# Nanobody variants against a Streptomyces 2'-5' RNA ligase family protein

Target, a 2'-5' RNA ligase family protein from Streptomyces: MTEQLSARQDGPAEEDGWGDRAGDTALTIPLPALDPLVTTGIRAHATVLYPFLPLVRVRPGSADPDGADTTLRALFASHAPFTLRFAAFREEPGVLFLAPEPPGPLAALTDAVRARWPEAVPYRGIFGPEGLDPHVTVAHGEEFGAVRARLAPALPVACHVTGVRLIVHDGHTWRDRLTYRLGGPARLR

Starting nanobody, numbered sequentially: EVQLVESGGGLVQAGGSLRLFCAASGFSISNYFMAWLRQAPGKRREWVAMINMRGNTTYADSVKDRFTISRDNAKNTVSLQMNSLKPEDTAIYFCAALLWLGNTPSFKVRHWGQGTQVTVSS

Computed backbone of the complex, before any changes:
């Protein structure tokens, strides 16, 4: 009994549930215009794909013969920059979030990466094989009325997306590693 | 009063099986991700298995294909079937109700169980 209670009391809520390790990676889009709306202590972002490949498979000169860094660079260069509009809060049990309008351009980036690396299952499968629709987390809790009322005057917000960021876990926290630029309007030729 | 109570722990030979149970009272598990965590002597607490509100599951690499998490929302219970047990599986196992923080890799433990001891002898 005492060891169980002691371990429970000593086990902080911040022990991340996924067990992220040094060399784990993710692909995200920073959305700094939304930073004032986010109450989680983490900068505003949308996720393209988490988890992605181990770092050793991504960086230049890795043992991975498929050259994932080079492939990602070409992949993202083939997608044009886009603008996302955030106009209304949405809720699911425990979370307040914003959905981008239109969702298609962000979803297309995820689909392209997933098609090339099907082994990178969104959220390790906890949300099913499809993962989650594009979103930006604002707050967590059980009641959002006051938070929604306080933040509502800041909407709508438009964000211009020009790149996708690779982040890498160093064993303690997530660090920015590099940014893959989206292409220009070459498709308009 | 909110409680999570684990049961089913004990002593088992390597290669054996155990089934852990977690009964919730004072809240409905249907609104939560549910998980099993474990803590071995001298080690940090680690995630073992997680199940979302719709029944999708994920497992730590060390237990994948040997352990199965399941939930019964009608009975307000979660279970962990543990097969092919190894001495390395020896730990106190905790049931937890999780609040998804909305940031991709983060959950917050809303409710903890007291834990149940599992000991695997060689």

All structures and all changes in binding were computed, not measured.

## Round 1

Asn52→Trp replaced a CDR2 residue that lay against target Ile126 and hydrogen-bonded to its backbone. The variant was predicted to lose affinity relative to its parent, the starting design. It could not be placed reliably on the target, but an indole probably cannot reproduce the small amide's hydrogen bond.

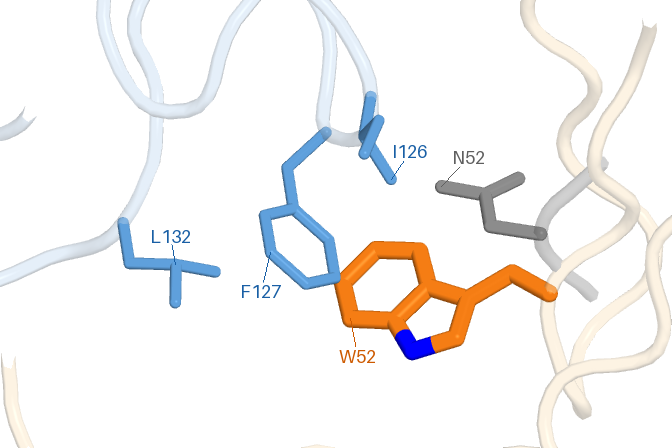
Asn52→Trp, with the old side chain gray, the new one orange, and target Ile126, Phe127 and Leu132 blue. The close-ups each come from a single predicted structure, whose polar contacts are dashed; the text goes by what most predictions agree on, which may be fewer bonds.

## Round 2

Leu101→Arg changed a CDR3 residue resting on target His140. With it applied, binding was expected to be maintained, and the parent stayed. Arginine kept the contact and added a backbone hydrogen bond to His140, apparently without net benefit.

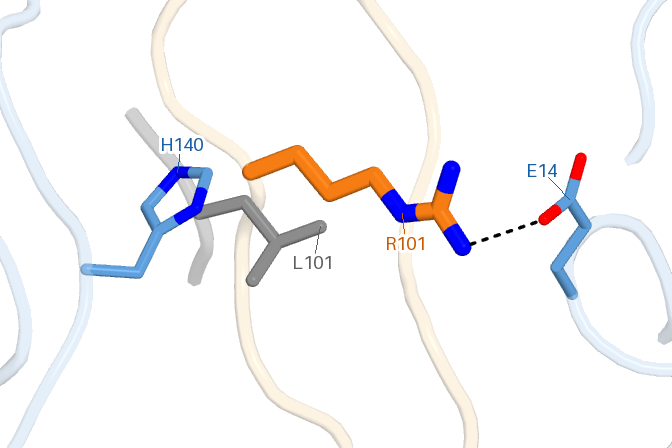
Leu101→Arg with target Glu14 and His140.

## Round 3

Asn56→Leu altered another CDR2 contact with target Ile126. Its computed effect on binding was neutral, so asparagine remained. The modelled complex was too uncertain to show what leucine touched.

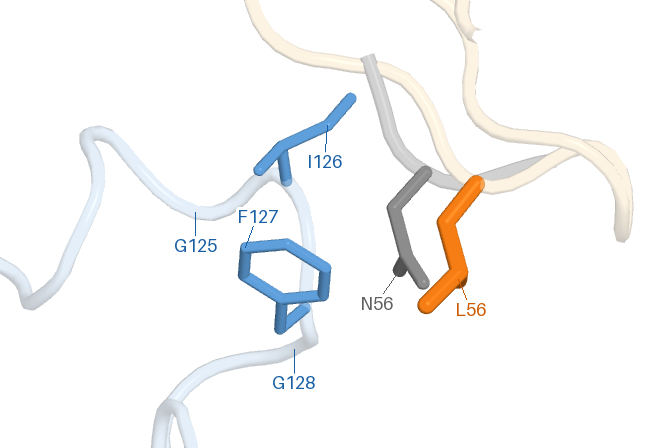
Asn56→Leu beside target Gly125 through Gly128.

## Round 4

Asn52→Tyr came with Leu99→Gln and Ser106→Tyr. Asn52 had hydrogen-bonded to target Ile126, while Leu99 and Ser106 in CDR3 only grazed target His140 and Asp16, respectively. The set was predicted to hinder binding and was dropped. No dependable pose emerged; losing Asn52 may again have mattered, but the three effects could not be separated.

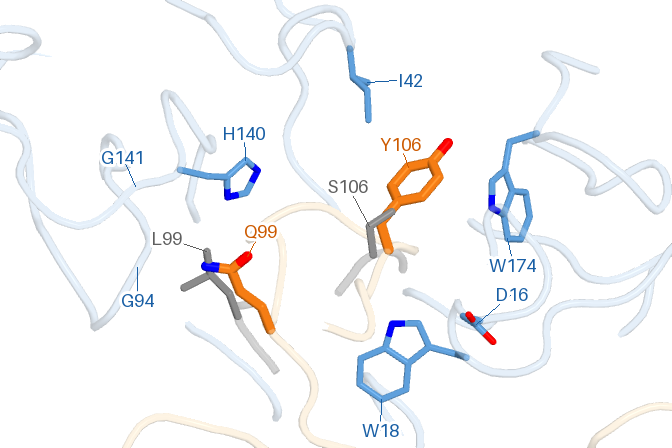
Ser106→Tyr and Leu99→Gln among target residues including Asp16, Trp18 and His140.

## Round 5

Thr58→Asp was paired with Lys108→Ile. In CDR2, Thr58 contacted target Trp18, Arg124 and Ile126 and hydrogen-bonded to the Arg124 backbone; in CDR3, Lys108 brushed target Ala13. The variant was expected to lose affinity and was set aside. Its placement was unreliable, though a charge in threonine's partly hydrophobic niche could have been costly.

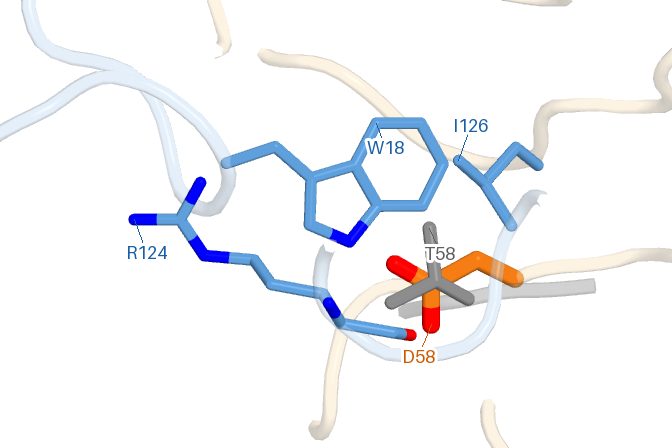
Thr58→Asp with target Trp18, Arg124 and Ile126.

## Round 6

Pro105→Gly removed a CDR3 ring that sat against target Tyr50 and Trp174. With glycine in place, predicted binding was greatly enhanced, and this became the parent. Gly105 made only glancing contact with target Trp18 and Tyr50, but the nanobody repositioned and its Thr104 gained a hydrogen bond to target Trp174. Proline's rigidity had probably held the loop in a less suitable shape.

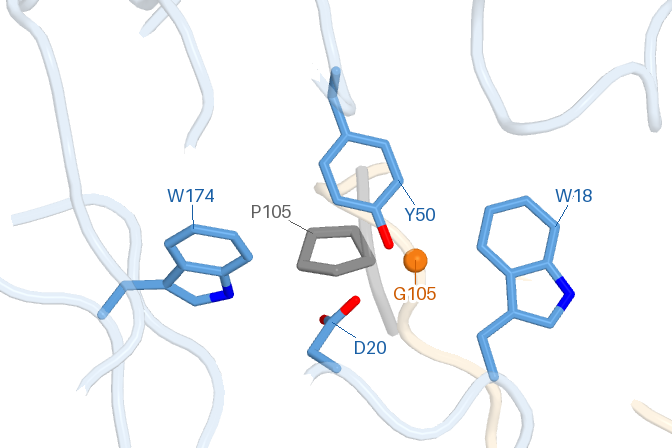
Pro105→Gly with target Trp18, Asp20, Tyr50 and Trp174.

## Round 7

Asn56→Tyr revisited the CDR2 residue touching target Ile126. Judged against the parent, the computed effect was an improvement, and it was carried forward. Tyrosine lay along target Ile126, Phe127, Gly128 and Pro129. Its broad ring plausibly covered this loop better than asparagine, or than leucine had in the earlier parent.

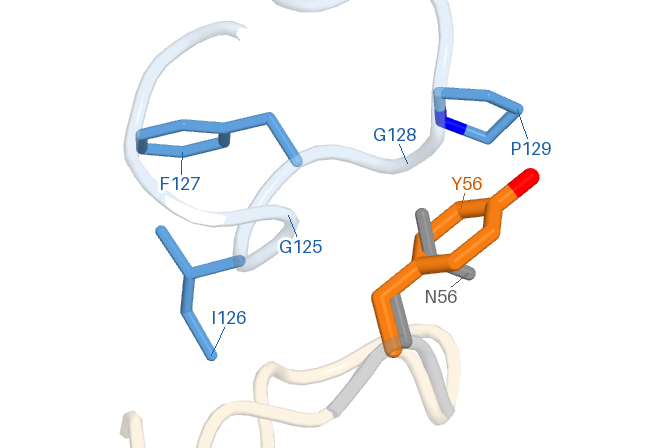
Asn56→Tyr beside target Gly125 through Pro129.

## Round 8

Ile51→Thr and Asn52→Asp changed CDR2 neighbours, the first skimming target Ile126 and the second hydrogen-bonding to it. The pair was predicted to hinder binding severely and was rejected.

Both residues stayed near Ile126, but the hydrogen bond vanished. The nanobody moved, gaining some contacts while losing those from its Tyr56 to target Ile126 and from its Gly105 backbone to target Tyr50. Aspartate's inability to donate a hydrogen bond is a likely cause, although Thr51 may have contributed.

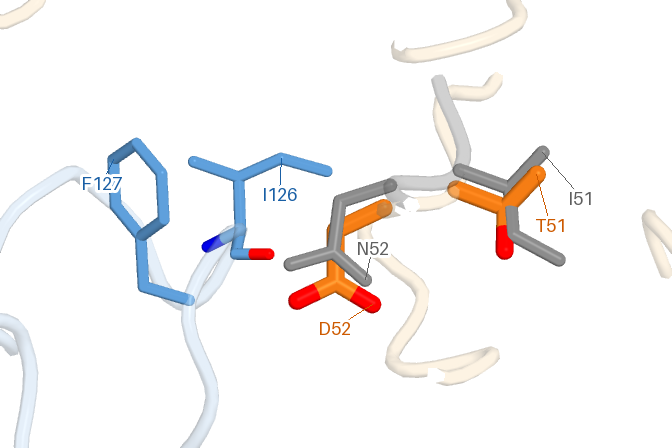
Asn52→Asp and Ile51→Thr with target Ile126 and Phe127.

## Round 9

Leu98→Phe enlarged a CDR3 residue with no consistent target contact. The variant was predicted to lose much affinity, so the parent stood. Phenylalanine made no lasting contact either, yet the binding geometry changed, breaking the bond from Gly105 to target Tyr50 and a salt bridge from binder Arg110 to target Glu142. The stiff ring may have distorted CDR3 from within.

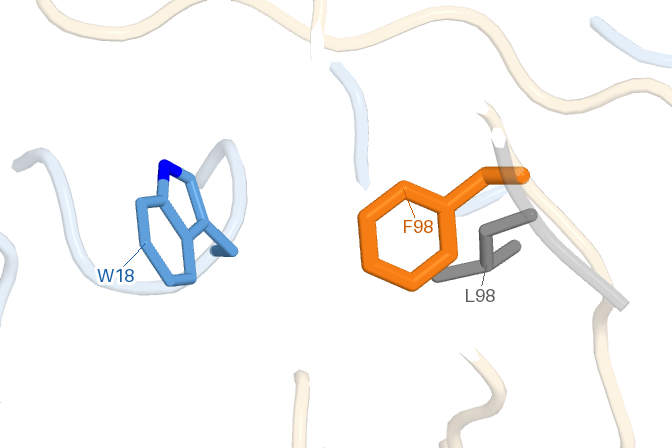
Leu98→Phe with target Trp18.

## Round 10

Trp100→Met, Thr104→His and Arg110→His all fell in CDR3. Trp100 had nestled among target Phe97, Tyr123, Phe127 and Leu132, Thr104 touched target Tyr50, and Arg110 paired with target Glu142. With all three applied, modelled binding was sharply reduced, and none was kept.

In a rearranged complex, Met100 retained Tyr123 and Phe127 from that cluster, and the salt bridge was gone. His104 spread across target His45, Tyr50, Ile167 and Trp174, but this and other new contacts apparently could not offset the losses.

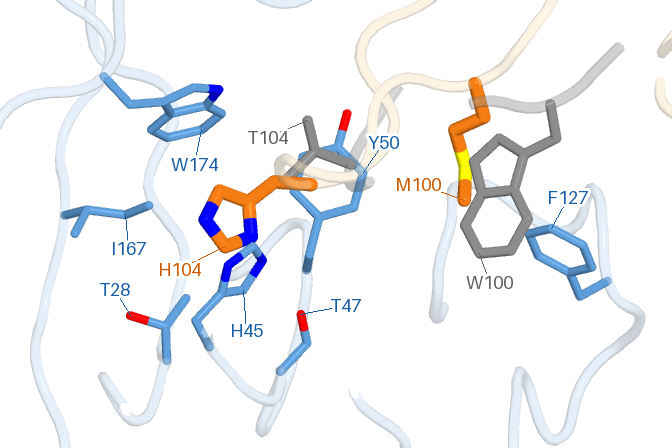
Thr104→His and Trp100→Met with target residues including His45, Tyr50, Phe127 and Trp174.

## Round 11

Phe33→Tyr added a hydroxyl to a CDR1 ring lying on target Ile126 and Phe127. The predicted effect was neutral, and phenylalanine stayed. Tyrosine made the same contacts, suggesting that the ring was what counted. Gains elsewhere, including a salt bridge from binder Asp61 to target Arg21, brought no evident advantage.

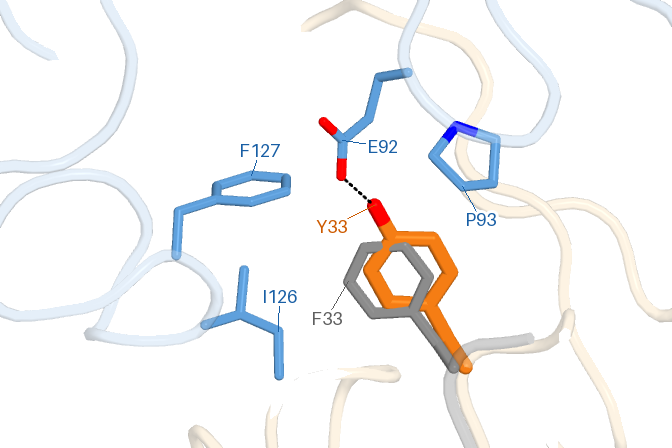
Phe33→Tyr with target Glu92, Pro93, Ile126 and Phe127.

## Round 12

Met53→Tyr in CDR2 accompanied Leu101→Thr and Val109→Ile in CDR3. Met53 had touched target Pro93 and Leu101 target His140, while Val109 had no regular partner. Together they were predicted to help binding, giving a new parent.

Tyr53 kept the Pro93 contact and hydrogen-bonded to target Glu92, Thr101 stayed on His140, and Ile109 just reached target Pro12. Binder Arg54 also gained a salt bridge to Glu92, while Asn31 met target Pro93 and Trp100 met target Val95. The polar pairing around Glu92 is an attractive explanation, but no substitution was tested alone.

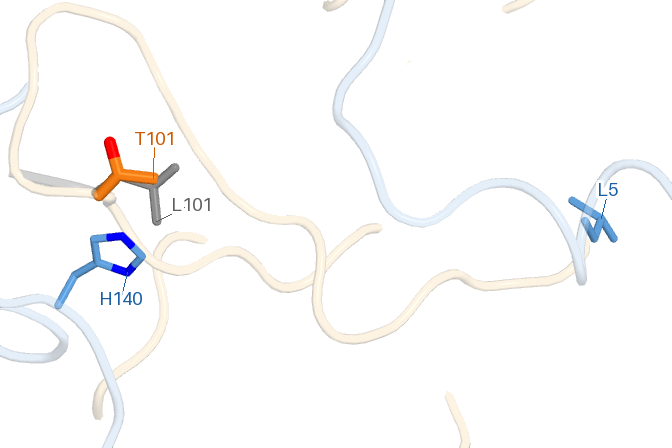
Leu101→Thr with target Leu5 and His140.

## Round 13

Gly102→Leu added a side chain where the CDR3 backbone hydrogen-bonded to target Thr137. The variant was expected to lose a great deal of affinity and was discarded. Leucine contacted target Phe127 and Thr137, and its backbone bonded to target His140 instead. Binder Met50 and Asn52 lost their packing against target Ile126, and Tyr53 its bond to target Glu92. Presumably there was no room for leucine without displacing the nanobody.

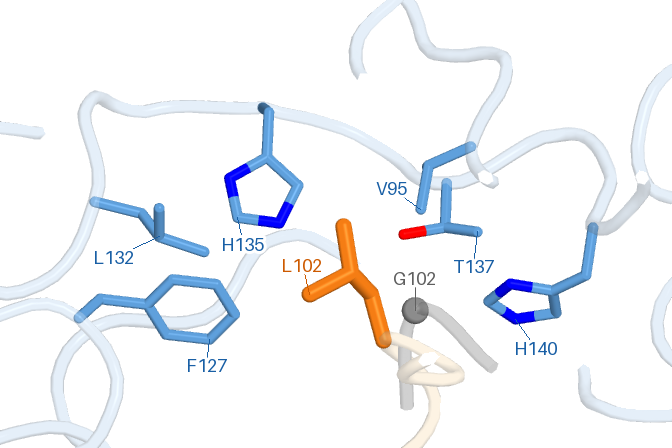
Gly102→Leu among target residues including Phe127, Thr137 and His140.

## Round 14

Leu98→Met and Thr104→Leu changed one CDR3 residue without a stable target partner and another against target Tyr50 and Trp174. With both applied, computed binding was enhanced, and they entered the parent.

Met98 still had no stable partner, Leu104 met the same rings, and binder Leu99 lost contact with target Glu142, so the contacts alone did not explain the gain. Leucine may suit that aromatic surface better, or flexible methionine may settle the loop where phenylalanine could not.

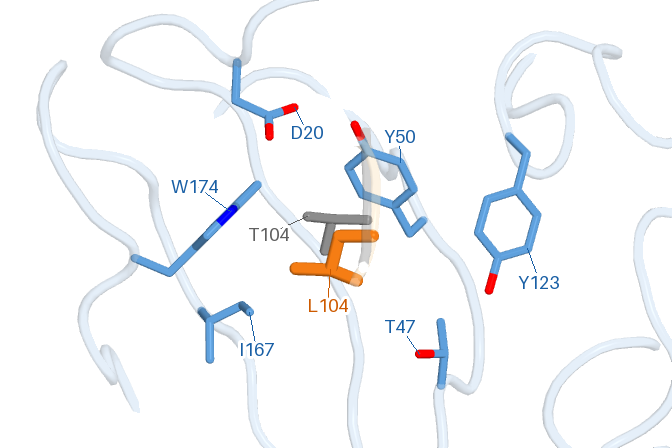
Thr104→Leu with target residues including Tyr50, Ile167 and Trp174.

## Round 15

Trp100→Arg replaced the CDR3 indole seated among target Val95, Phe97, Tyr123, Phe127 and Leu132. The predicted effect was a large reduction in binding, and tryptophan was retained. Arginine kept only Phe127 from this group and engaged target His140. The pose changed, breaking hydrogen bonds from Tyr53 to target Glu92 and from Gly102 to target Thr137. A charged chain was probably a poor match for this hydrophobic pocket.

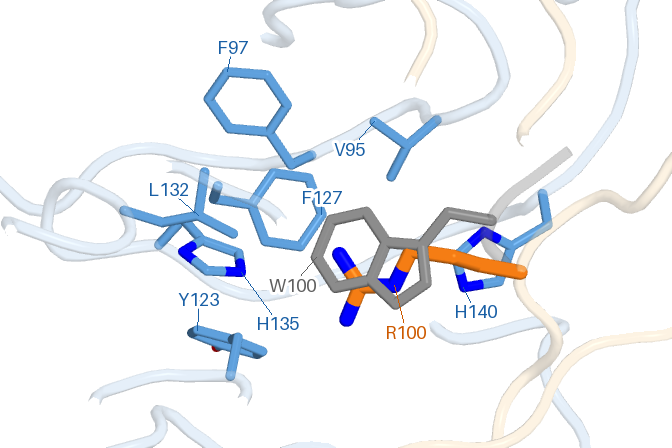
Trp100→Arg with target residues including Val95, Phe97, Tyr123, Phe127 and Leu132.

## Round 16

Thr101→Arg returned to the CDR3 position against target His140. It was predicted to be binding-neutral, leaving the parent unchanged. Arginine held that contact and hydrogen-bonded to His140, while binder framework Trp47 lost its hold on target Gly17. As in round 2, the position seemed permissive.

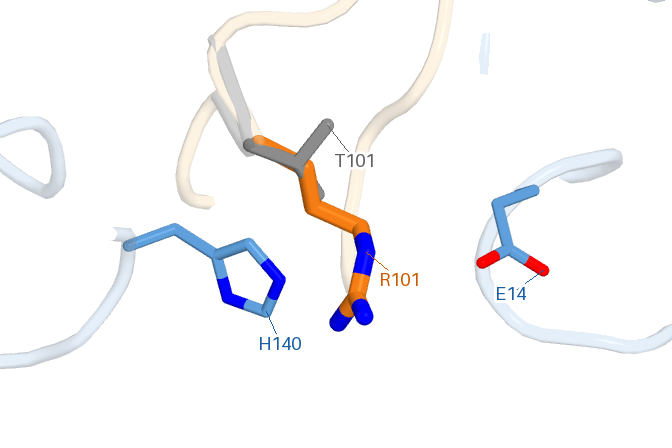
Thr101→Arg with target Glu14 and His140.

## The best design and what the predictions favor

The round 14 variant was best overall, with a confidently modelled interface and far better predicted binding than the start. It carried Met53→Tyr, Asn56→Tyr, Leu98→Met, Leu101→Thr, Thr104→Leu, Pro105→Gly and Val109→Ile.

Its sequence: EVQLVESGGGLVQAGGSLRLFCAASGFSISNYFMAWLRQAPGKRREWVAMINYRGYTTYADSVKDRFTISRDNAKNTVSLQMNSLKPEDTAIYFCAAMLWTGNLGSFKIRHWGQGTQVTVSS

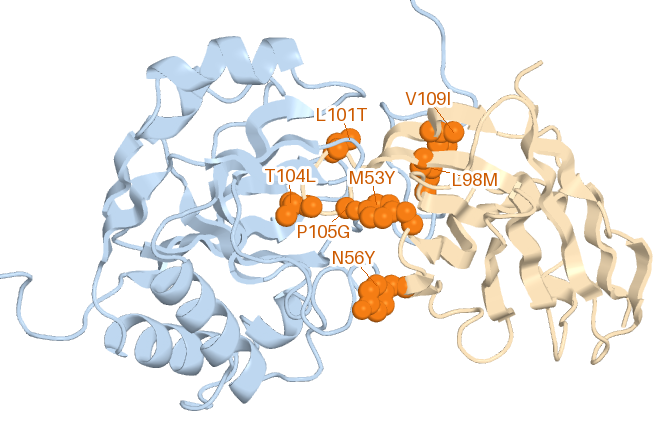
The final complex, with the target pale blue, the nanobody pale orange and side chains that differ from the start as orange spheres.

Around the target's Ile126 loop, the predictions favor a small hydrogen-bond donor at binder position 52, tyrosine at 56 and an aromatic ring at 33. Thr58 appears worth keeping, joining binder Trp47 and Phe107 against target Trp18. The target's acidic residues invite polar partners: Tyr53 and Arg54 for Glu92, and Arg110 for Glu142.

In CDR3, they favor tryptophan at 100 for the hydrophobic pocket and glycines at 102 and 105, whose backbones bond to target Thr137 and Tyr50. Leucine at 104 and methionine at 98 are supported only as a pair, while 101 accepts varied side chains.

They argue against replacing Asn52, putting charge at 100, adding bulk at 102, or placing proline at 105 or phenylalanine at 98. New local contacts are unlikely to pay if they pull the nanobody off its existing anchors.